# Shaping a minibinder against a Nocardia protein, substitution by substitution

The target is a pyridoxamine 5'-phosphate oxidase family protein from Nocardia, possibly just one domain of it: MGARDAAGRRRAENTPAHVSRDLTTTESLRLLAGVRFGRIVYSRYALPTIRPVNHLVDGETIIVHAERAAGLAPERQVVAYEADTLDEDTRRGWCVIVTGTSDRVTDPAEIDRYRGQLCAWLPGPRDHFVRIEPDIITGIEFVDPDDPRLA

The starting design was a helical minibinder of 91 residues: MTWEEVDKRFDDARKTIAELKPKAEKLVKEDPGDKYARLLLAQLEFLAYELEEYVKDITDLDELELIAESYKVTLEQVSDLLEEVAEARRQ

Here is the predicted structure of the unmutated complex.
């Protein structure tokens, strides 16, 4: 039994407006594959920076267009990658954060494939791609308290 | 801050990396599946490379001072995290 406002409406008793659930690695990678852009976090001179980029998921790796991440070194480095569908109005959606290492894609066949998938409608110079190998994947989804997936 | 003081700070960063890298390598060798140890080692390797190959191209003393401070803070954090990994293994 909850307290009532001036119009007699029942306040929700200790029920959050939304709750979260953890996503598995498989769910997280599938969700990442279903969207076309995210944010890569990397460092220059030990200073953090972030750039929005388009991506694709190839197997369990994340491919991004390196020229969209200004200053990203071709050498292997620790990066983070984030994508989400969080909606300010509904306060629902998911967020996936990957921490891992980046390396330049050097196989010409892979470069040709990724060029067709990531930049098909933008003319430009030759593309360079980076592969992110995930080590830590954190996925979270915000759902209704009544969501049957919470059981 | 002078050029000599900035050079000293980067020398200190090099020394710290040289001290931390073998510790990280040992943790990875002992448990190659430890994702945190692997990521900390990768971070140290990149900081070492960047310090030797990219920092030399910077000519602005104020920018170098900021970068030197960033290296110091980051290496202190890496050191603390490596100790946390090492401590967790003893439990």
């Amino acid at each position: 039994m909850g307290a009532r406002d001036a119009a007699g409406r029942r306040r929700a008793e200790n029920t959050p407006a939304h709750v979260s659930r953890d996503l598995t690695t498989t769910e997280s990678l599938r969700l990442l594959a279903g969207v076309r852009f995210g944010r890569i976090v990397y460092s220059r001179y030990a200073l953090p920076t972030i750039r929005p980029v388009n991506h694709l998921v190839d197997g369990e790796t994340i491919i991004v267009h390196a020229e969209r991440a200004a200053g990203l070194a071709p050498e292997r480095q620790v990066v983070a990658y984030e994508a989400d569908t969080l909606d300010e109005d509904t306060r629902r959606g998911w967020c996936v954060i990957v921490t891992g290492t980046s390396d330049r894609v050097t196989d010409p066949a892979e470069i040709d494939r990724y060029r067709g998938q990531l930049c098909a409608w933008l003319p430009g110079p030759r593309d360079h791609f980076v592969r992110i190998e995930p080590d830590i994947i954190t996925g979270i989804e915000f759902v209704d308290p009544d969501d049957p997936r919470l059981a | 801050m002078t050029w000599e003081e900035v050079d000293k700070r980067f020398d200190d960063a090099r020394k710290t990396i040289a001290e931390l890298k073998p510790k990280a390598e040992k943790l990875v060798k002992e448990d190659p599946g430890d994702k945190y140890a692997r990521l900390l080692l990768a971070q140290l390797e990149f900081l070492a490379y960047e310090l030797e190959e990219y920092v030399k191209d910077i000519t602005d003393l104020d920018e170098l001072e900021l970068i030197a401070e960033s290296y110091k803070v980051t290496l202190e954090q890496v050191s603390d995290l490596l100790e946390e990994v090492a401590e967790a293994r003893r439990q």

The site on the target combines strands and loops. It takes in S43 to L47, A73, E75 to V78, T99 to T101, D135 and I136, a mix of hydrophobic side chains, charges and backbone groups. The starting design had no reliable placement on the target.

All structures and outcomes here were computed, and none was confirmed by experiment. Each design was built on the best one so far, called the baseline, and compared with it.

## 1. A42V

Against the starting design, A42V likely won on predicted binding. The binder now settled into a defined position, with V42 in its second helix resting on target R76, Q77 and V78. Valine's additional methyl groups may have filled space that alanine could not reach. This became the baseline.

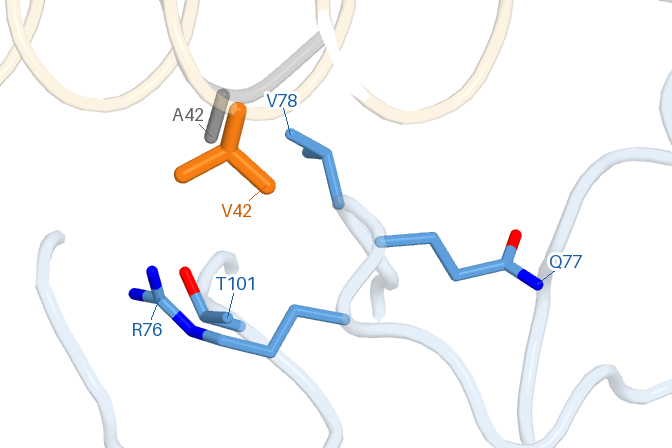
A42V beside target R76, Q77, V78 and T101, with the old side chain in gray, the new one in orange and target residues in blue. The close-ups each come from a single predicted structure, whose polar contacts are dashed; only those that persist from model to model count as bonds in the text.

## 2. Y49F

When Y49F was applied, predicted binding stayed about the same. Y49, in helix 2, had both lain against target E75 and hydrogen-bonded to it. Phenylalanine kept the packing without the bond, suggesting that the hydroxyl added little. The baseline retained tyrosine.

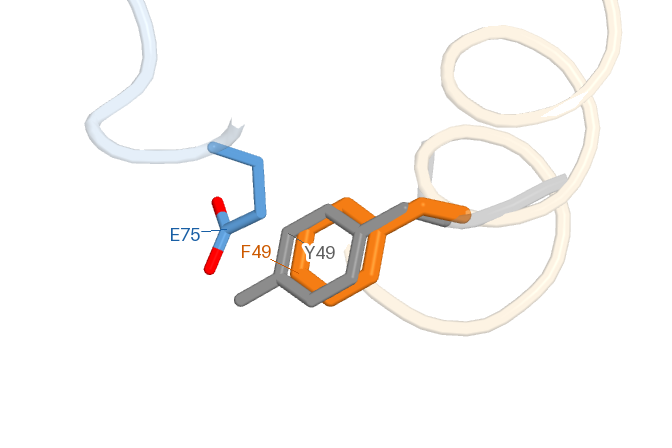
Y49F next to target E75.

## 3. S70I

With S70I, the modelled complex seemed more loosely bound. S70, in helix 3, had hydrogen-bonded to the backbone of target Y45 and A46 while touching L47. With isoleucine, the binder had no dependable placement. A bulky, branched side chain may not have fitted so close to the target's backbone, and serine stayed.

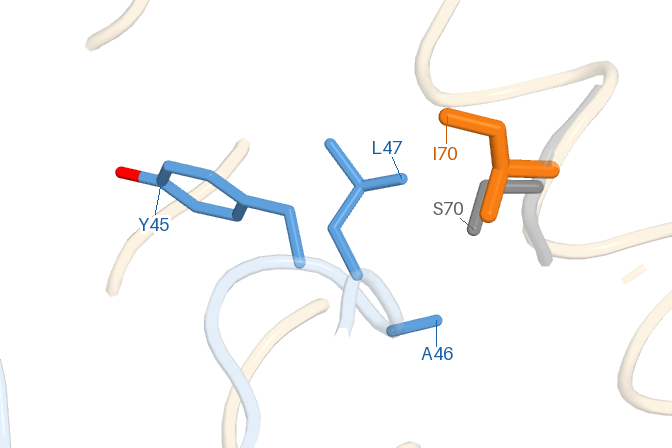
S70I with target Y45, A46 and L47.

## 4. F46S

Against the baseline, F46S likely lost on predicted binding. The ring of F46, in helix 2, had spread across target A73, E75 and Q77, and with serine the docking became uncertain. Even polar residues such as glutamate and glutamine offer carbon stems for a ring to rest on, and serine was probably too small to cover them.

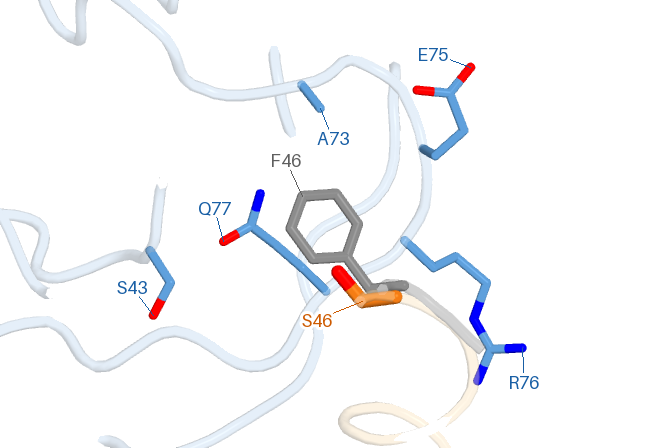
F46S among target S43, A73, E75, R76 and Q77.

## 5. Y71H

When Y71H was applied, the hold on the target was predicted to weaken. Y71, in helix 3, had leaned on target Y45 and A46, whereas the histidine version could not be placed with confidence. A smaller, more polar ring plausibly made a poorer partner for this largely hydrophobic loop tip.

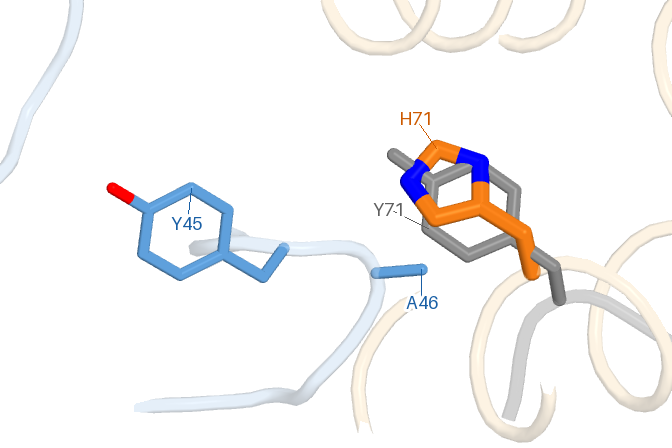
Y71H beside target Y45 and A46.

## 6. L39V

With L39V, the modelled complex seemed far more loosely bound. From helix 2, L39 had reached target V78, G100 and D135. Valine left the binding arrangement unresolved. Glycine has no side chain, so a partner must reach in to meet it, and valine may simply have been too short.

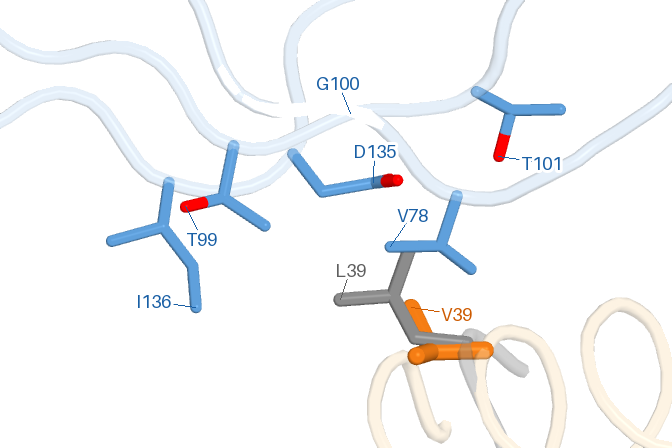
L39V facing target V78, T99, G100, T101, D135 and I136.

## 7. S70A

Against the baseline, S70A likely won on predicted binding. Alanine gave up serine's hydrogen bonding to the target backbone and nestled against A46 and L47, while binder T74 stopped packing on A46. Taken with the isoleucine result, this suggested that the position valued small size more than hydrogen bonding. S70A joined A42V in the baseline.

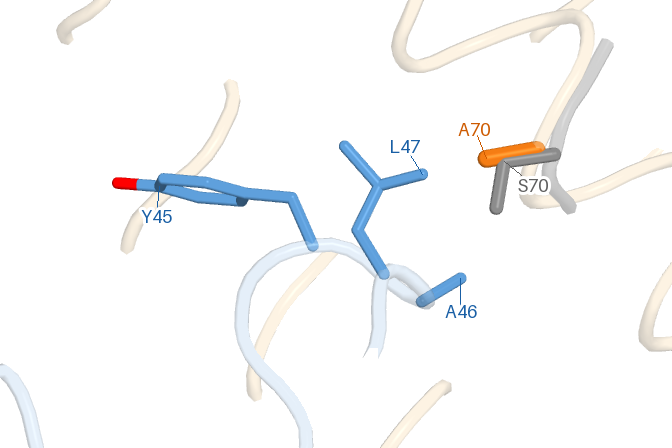
S70A with target Y45, A46 and L47.

## 8. F46N

When F46N was applied, binding was expected to weaken. Asparagine found a hydrogen bond to the backbone of target R76 and still touched Q77, but the ring's contacts with A73 and E75 disappeared. Binder V42 also lost touch with target T101. The new bond apparently could not replace broad packing, and F46 remained.

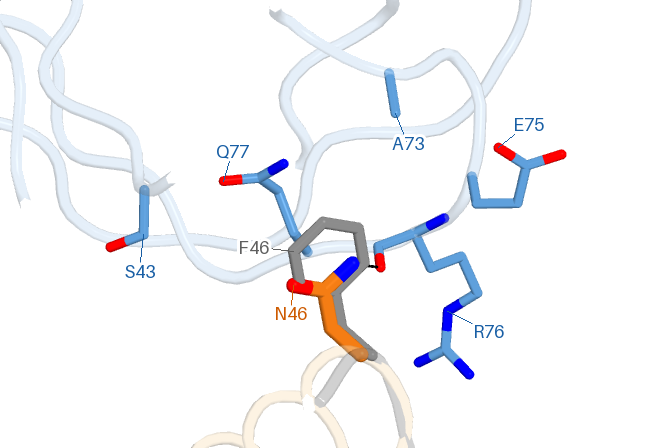
F46N among target S43, A73, E75, R76 and Q77.

## 9. K35Y/L39Y/F46H

With K35Y/L39Y/F46H, all in helix 2, the modelled complex seemed more loosely bound. K35 had packed on target D135 and hydrogen-bonded to its backbone. Y35 lost that bond and lay against D135 and I136, while binder Y36 lost its own contact with I136.

Y39 kept leucine's partners, added target T99, and hydrogen-bonded to D135 and the backbone of T99 and G100. H46 retained only Q77. The reduced coverage at 46 echoed earlier designs, but no single substitution could be blamed, and none was kept.

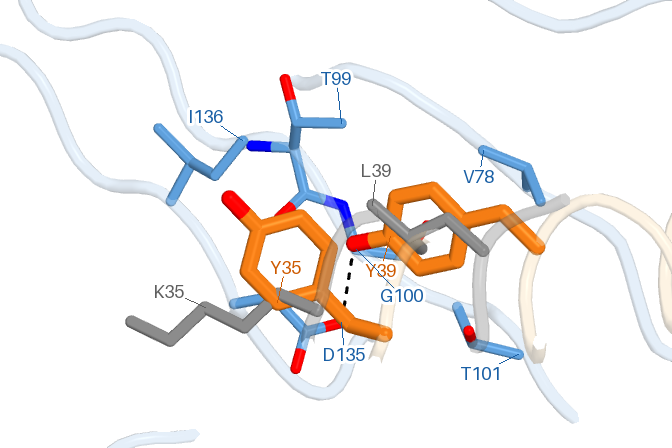
L39Y and K35Y near target V78, T99, G100, T101, D135 and I136.

## 10. E30A/L40S/D57L

Against the baseline, E30A/L40S/D57L likely won on predicted binding. Position 30 sat in helix 1, and 40 and 57 in helix 2. None touched the target consistently before or after, and the only change noted was binder V42 losing contact with target T101.

The contacts did not explain the gain. An effect on the binder's own fold or on its charge, with acidic residues removed, was possible. All three substitutions were carried forward as a group.

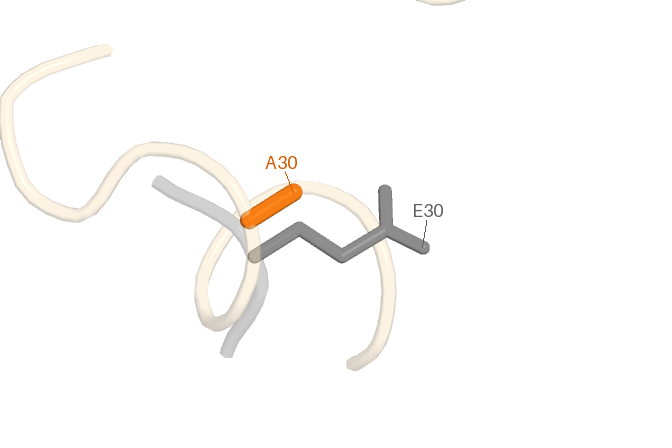
E30A, with no target residue close enough to show.

## 11. R38E/L39E/Y54S

When R38E/L39E/Y54S was applied to helix 2, binding was predicted to weaken sharply. R38 had formed a salt bridge with target D135, whereas E38 made no lasting contact. E39 still touched V78 and D135, but lost G100 and put a negative charge beside the aspartate. S54 kept tyrosine's packing on target Y45 without its hydrogen bond to E75.

Binder K35 exchanged its backbone hydrogen bond to D135 for a salt bridge, and binder E50 gained contact with target R44. Unfavorable charge near D135 was a plausible culprit, though this design could not separate the substitutions. The baseline stood.

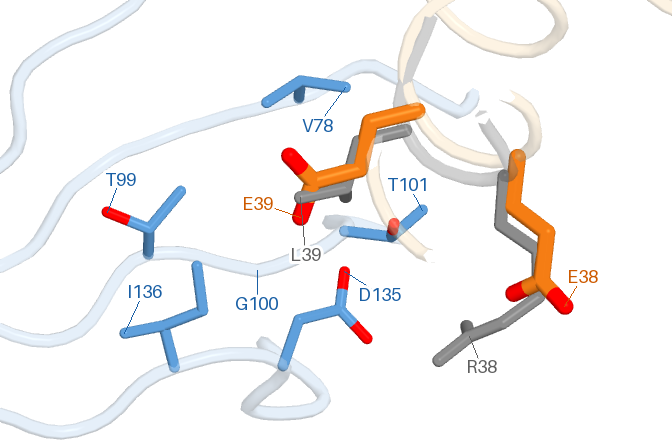
L39E and R38E facing target V78, T99, G100, T101, D135 and I136.

## 12. Q43N

With Q43N, the modelled complex seemed more loosely bound. Q43, in helix 2, had only grazed target V78, and asparagine packed against it. That closer contact did not account for the loss. Asparagine is generally less comfortable in a helix than glutamine, which may have mattered. Q43 stayed.

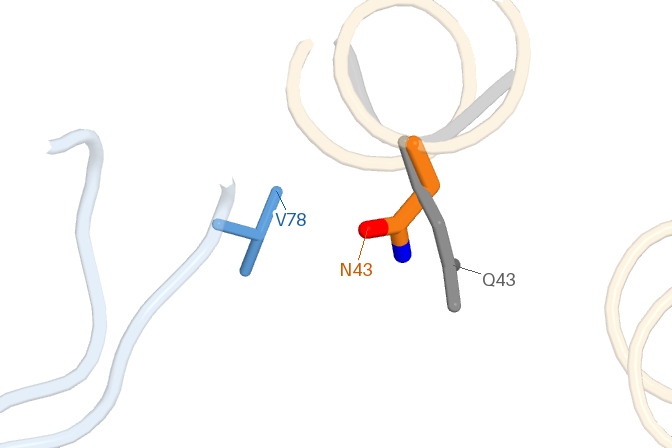
Q43N next to target V78.

## 13. R38N

Against the baseline, R38N likely lost on predicted binding, and by a wide margin. Asparagine lacks the length and charge that had let arginine pair with target D135, and the binder no longer had a well-defined position. Because this substitution came alone, it pointed to the salt bridge as an important anchor.

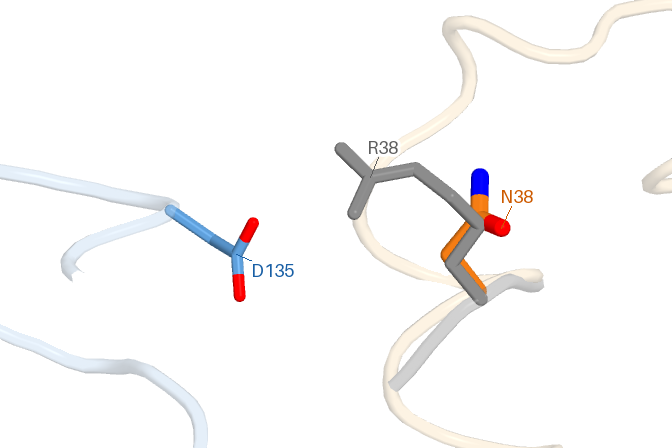
R38N next to target D135.

## 14. F46R

When F46R was applied, the hold on the target was expected to weaken greatly. Arginine touched Q77 but let go of A73 and E75, forming no salt bridge with that glutamate. Binder Y54 also lost its hydrogen bond to target E75, and binder T74 its bond to the A46 backbone. Like the other polar replacements, arginine seemed unable to stand in for a flat hydrophobic ring.

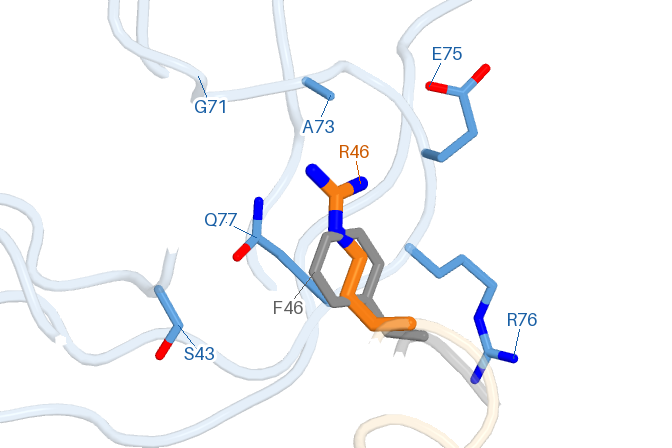
F46R among target S43, G71, A73, E75, R76 and Q77.

## 15. Y54A

With Y54A, the modelled complex seemed more tightly bound. Alanine kept the contact with target Y45 and surrendered tyrosine's hydrogen bond to E75. Binder E50 gained packing on target R44, while binder V55 lost contact with Y45 and T74 lost its bond to the A46 backbone. Removing the large ring may have let helix 2 settle more comfortably against the target. Y54A entered the baseline.

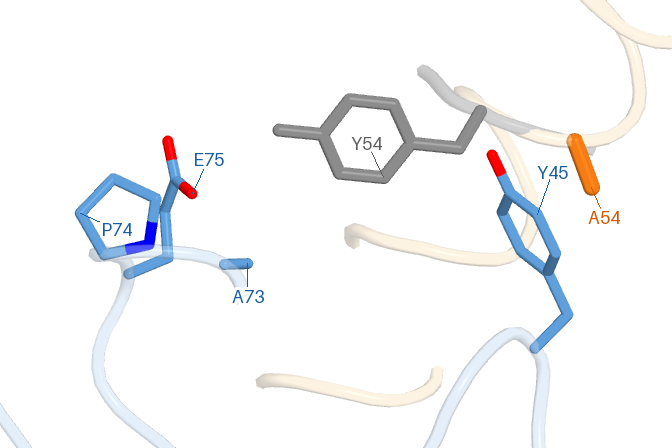
Y54A with target Y45, A73, P74 and E75.

## 16. A54M

Against the new baseline, A54M likely lost on predicted binding. Methionine touched target Y45 just as alanine had, so the contacts offered no clear explanation. Since alanine had now outperformed both tyrosine and methionine, extra bulk seemed unhelpful here, and A54 remained.

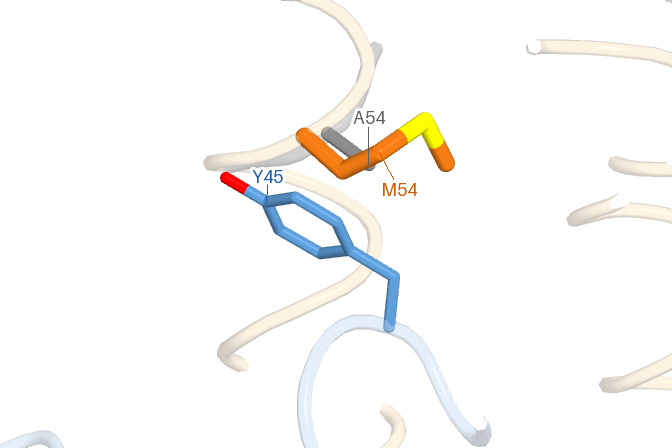
A54M beside target Y45.

## 17. L39E

When L39E was applied alone, predicted binding weakened sharply. Glutamate again kept V78 and D135 as target partners, lost G100, and brought like charges together at D135. This substitution was therefore damaging even with R38 intact, probably through both repulsion and poorer hydrophobic packing. Leucine stayed.

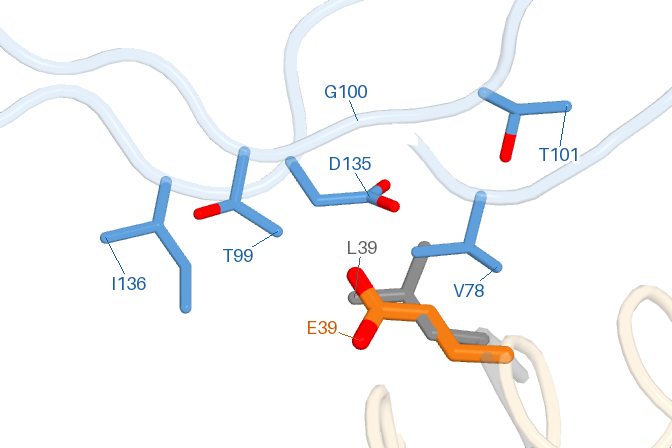
L39E facing target V78, T99, G100, T101, D135 and I136.

## 18. P22A

With P22A, the modelled complex seemed about as tightly bound as before. Neither residue at this helix 1 position made sustained contact with the target. Alanine usually suits a helix better than proline, but no benefit showed, and the baseline was unchanged.

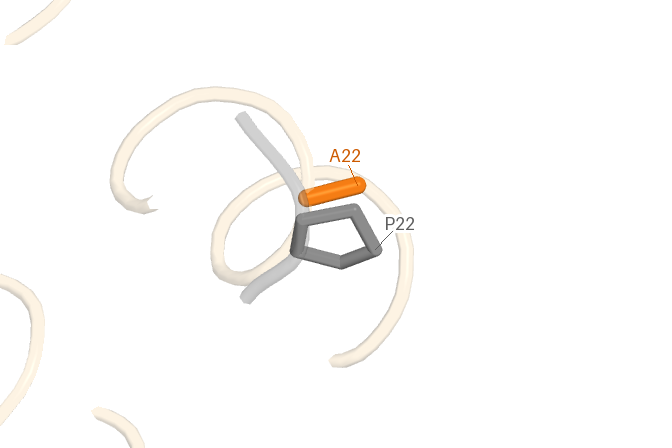
P22A, with no target residue near enough to show.

## What this target wants from a binder

The best design was number 15, carrying E30A/L40S/A42V/Y54A/D57L/S70A. Its predicted binding was far better than that of the start, and its interface was modelled with confidence.

Its sequence was: MTWEEVDKRFDDARKTIAELKPKAEKLVKADPGDKYARLSLVQLEFLAYELEEAVKLITDLDELELIAEAYKVTLEQVSDLLEEVAEARRQ

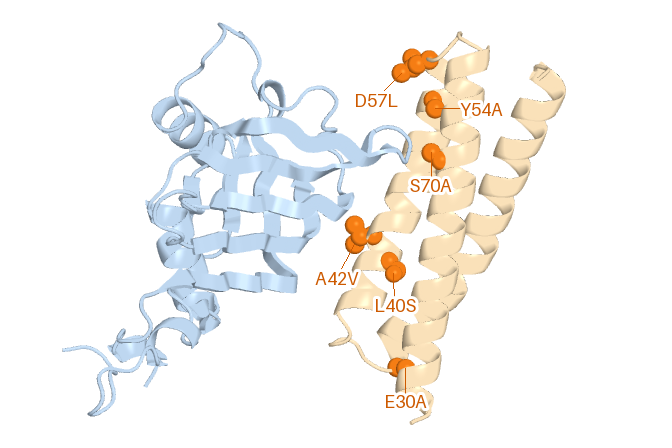
The final complex, with the target in pale blue, the binder in pale orange and side chains that differ from the start as orange spheres.

The predictions favored a second helix with hydrophobic side chains of well-matched size: leucine at 39 reaching target V78 and G100, valine at 42 against R76 to V78, and phenylalanine at 46 across A73, E75 and Q77. Near target D135 they favored arginine at 38 for its salt bridge. Binder K35 also engaged D135 and Y36 rested on I136, though neither was tested alone.

Around target Y45 to L47, they favored small alanines at binder positions 54 and 70, with tyrosine preferred to histidine at 71. Binder L47, E50, I58, L66 and I67 completed this side of the interface, untested by substitution. Hydrogen bonds from the side chains at 49, 54 and 70 appeared dispensable.

The predictions argued against shortening L39 or making it acidic, removing the charge at 38, putting polar residues at 46, using asparagine at 43, and adding bulk at 54 or 70. More contacts alone did not guarantee a better predicted complex, and fit appeared to matter more.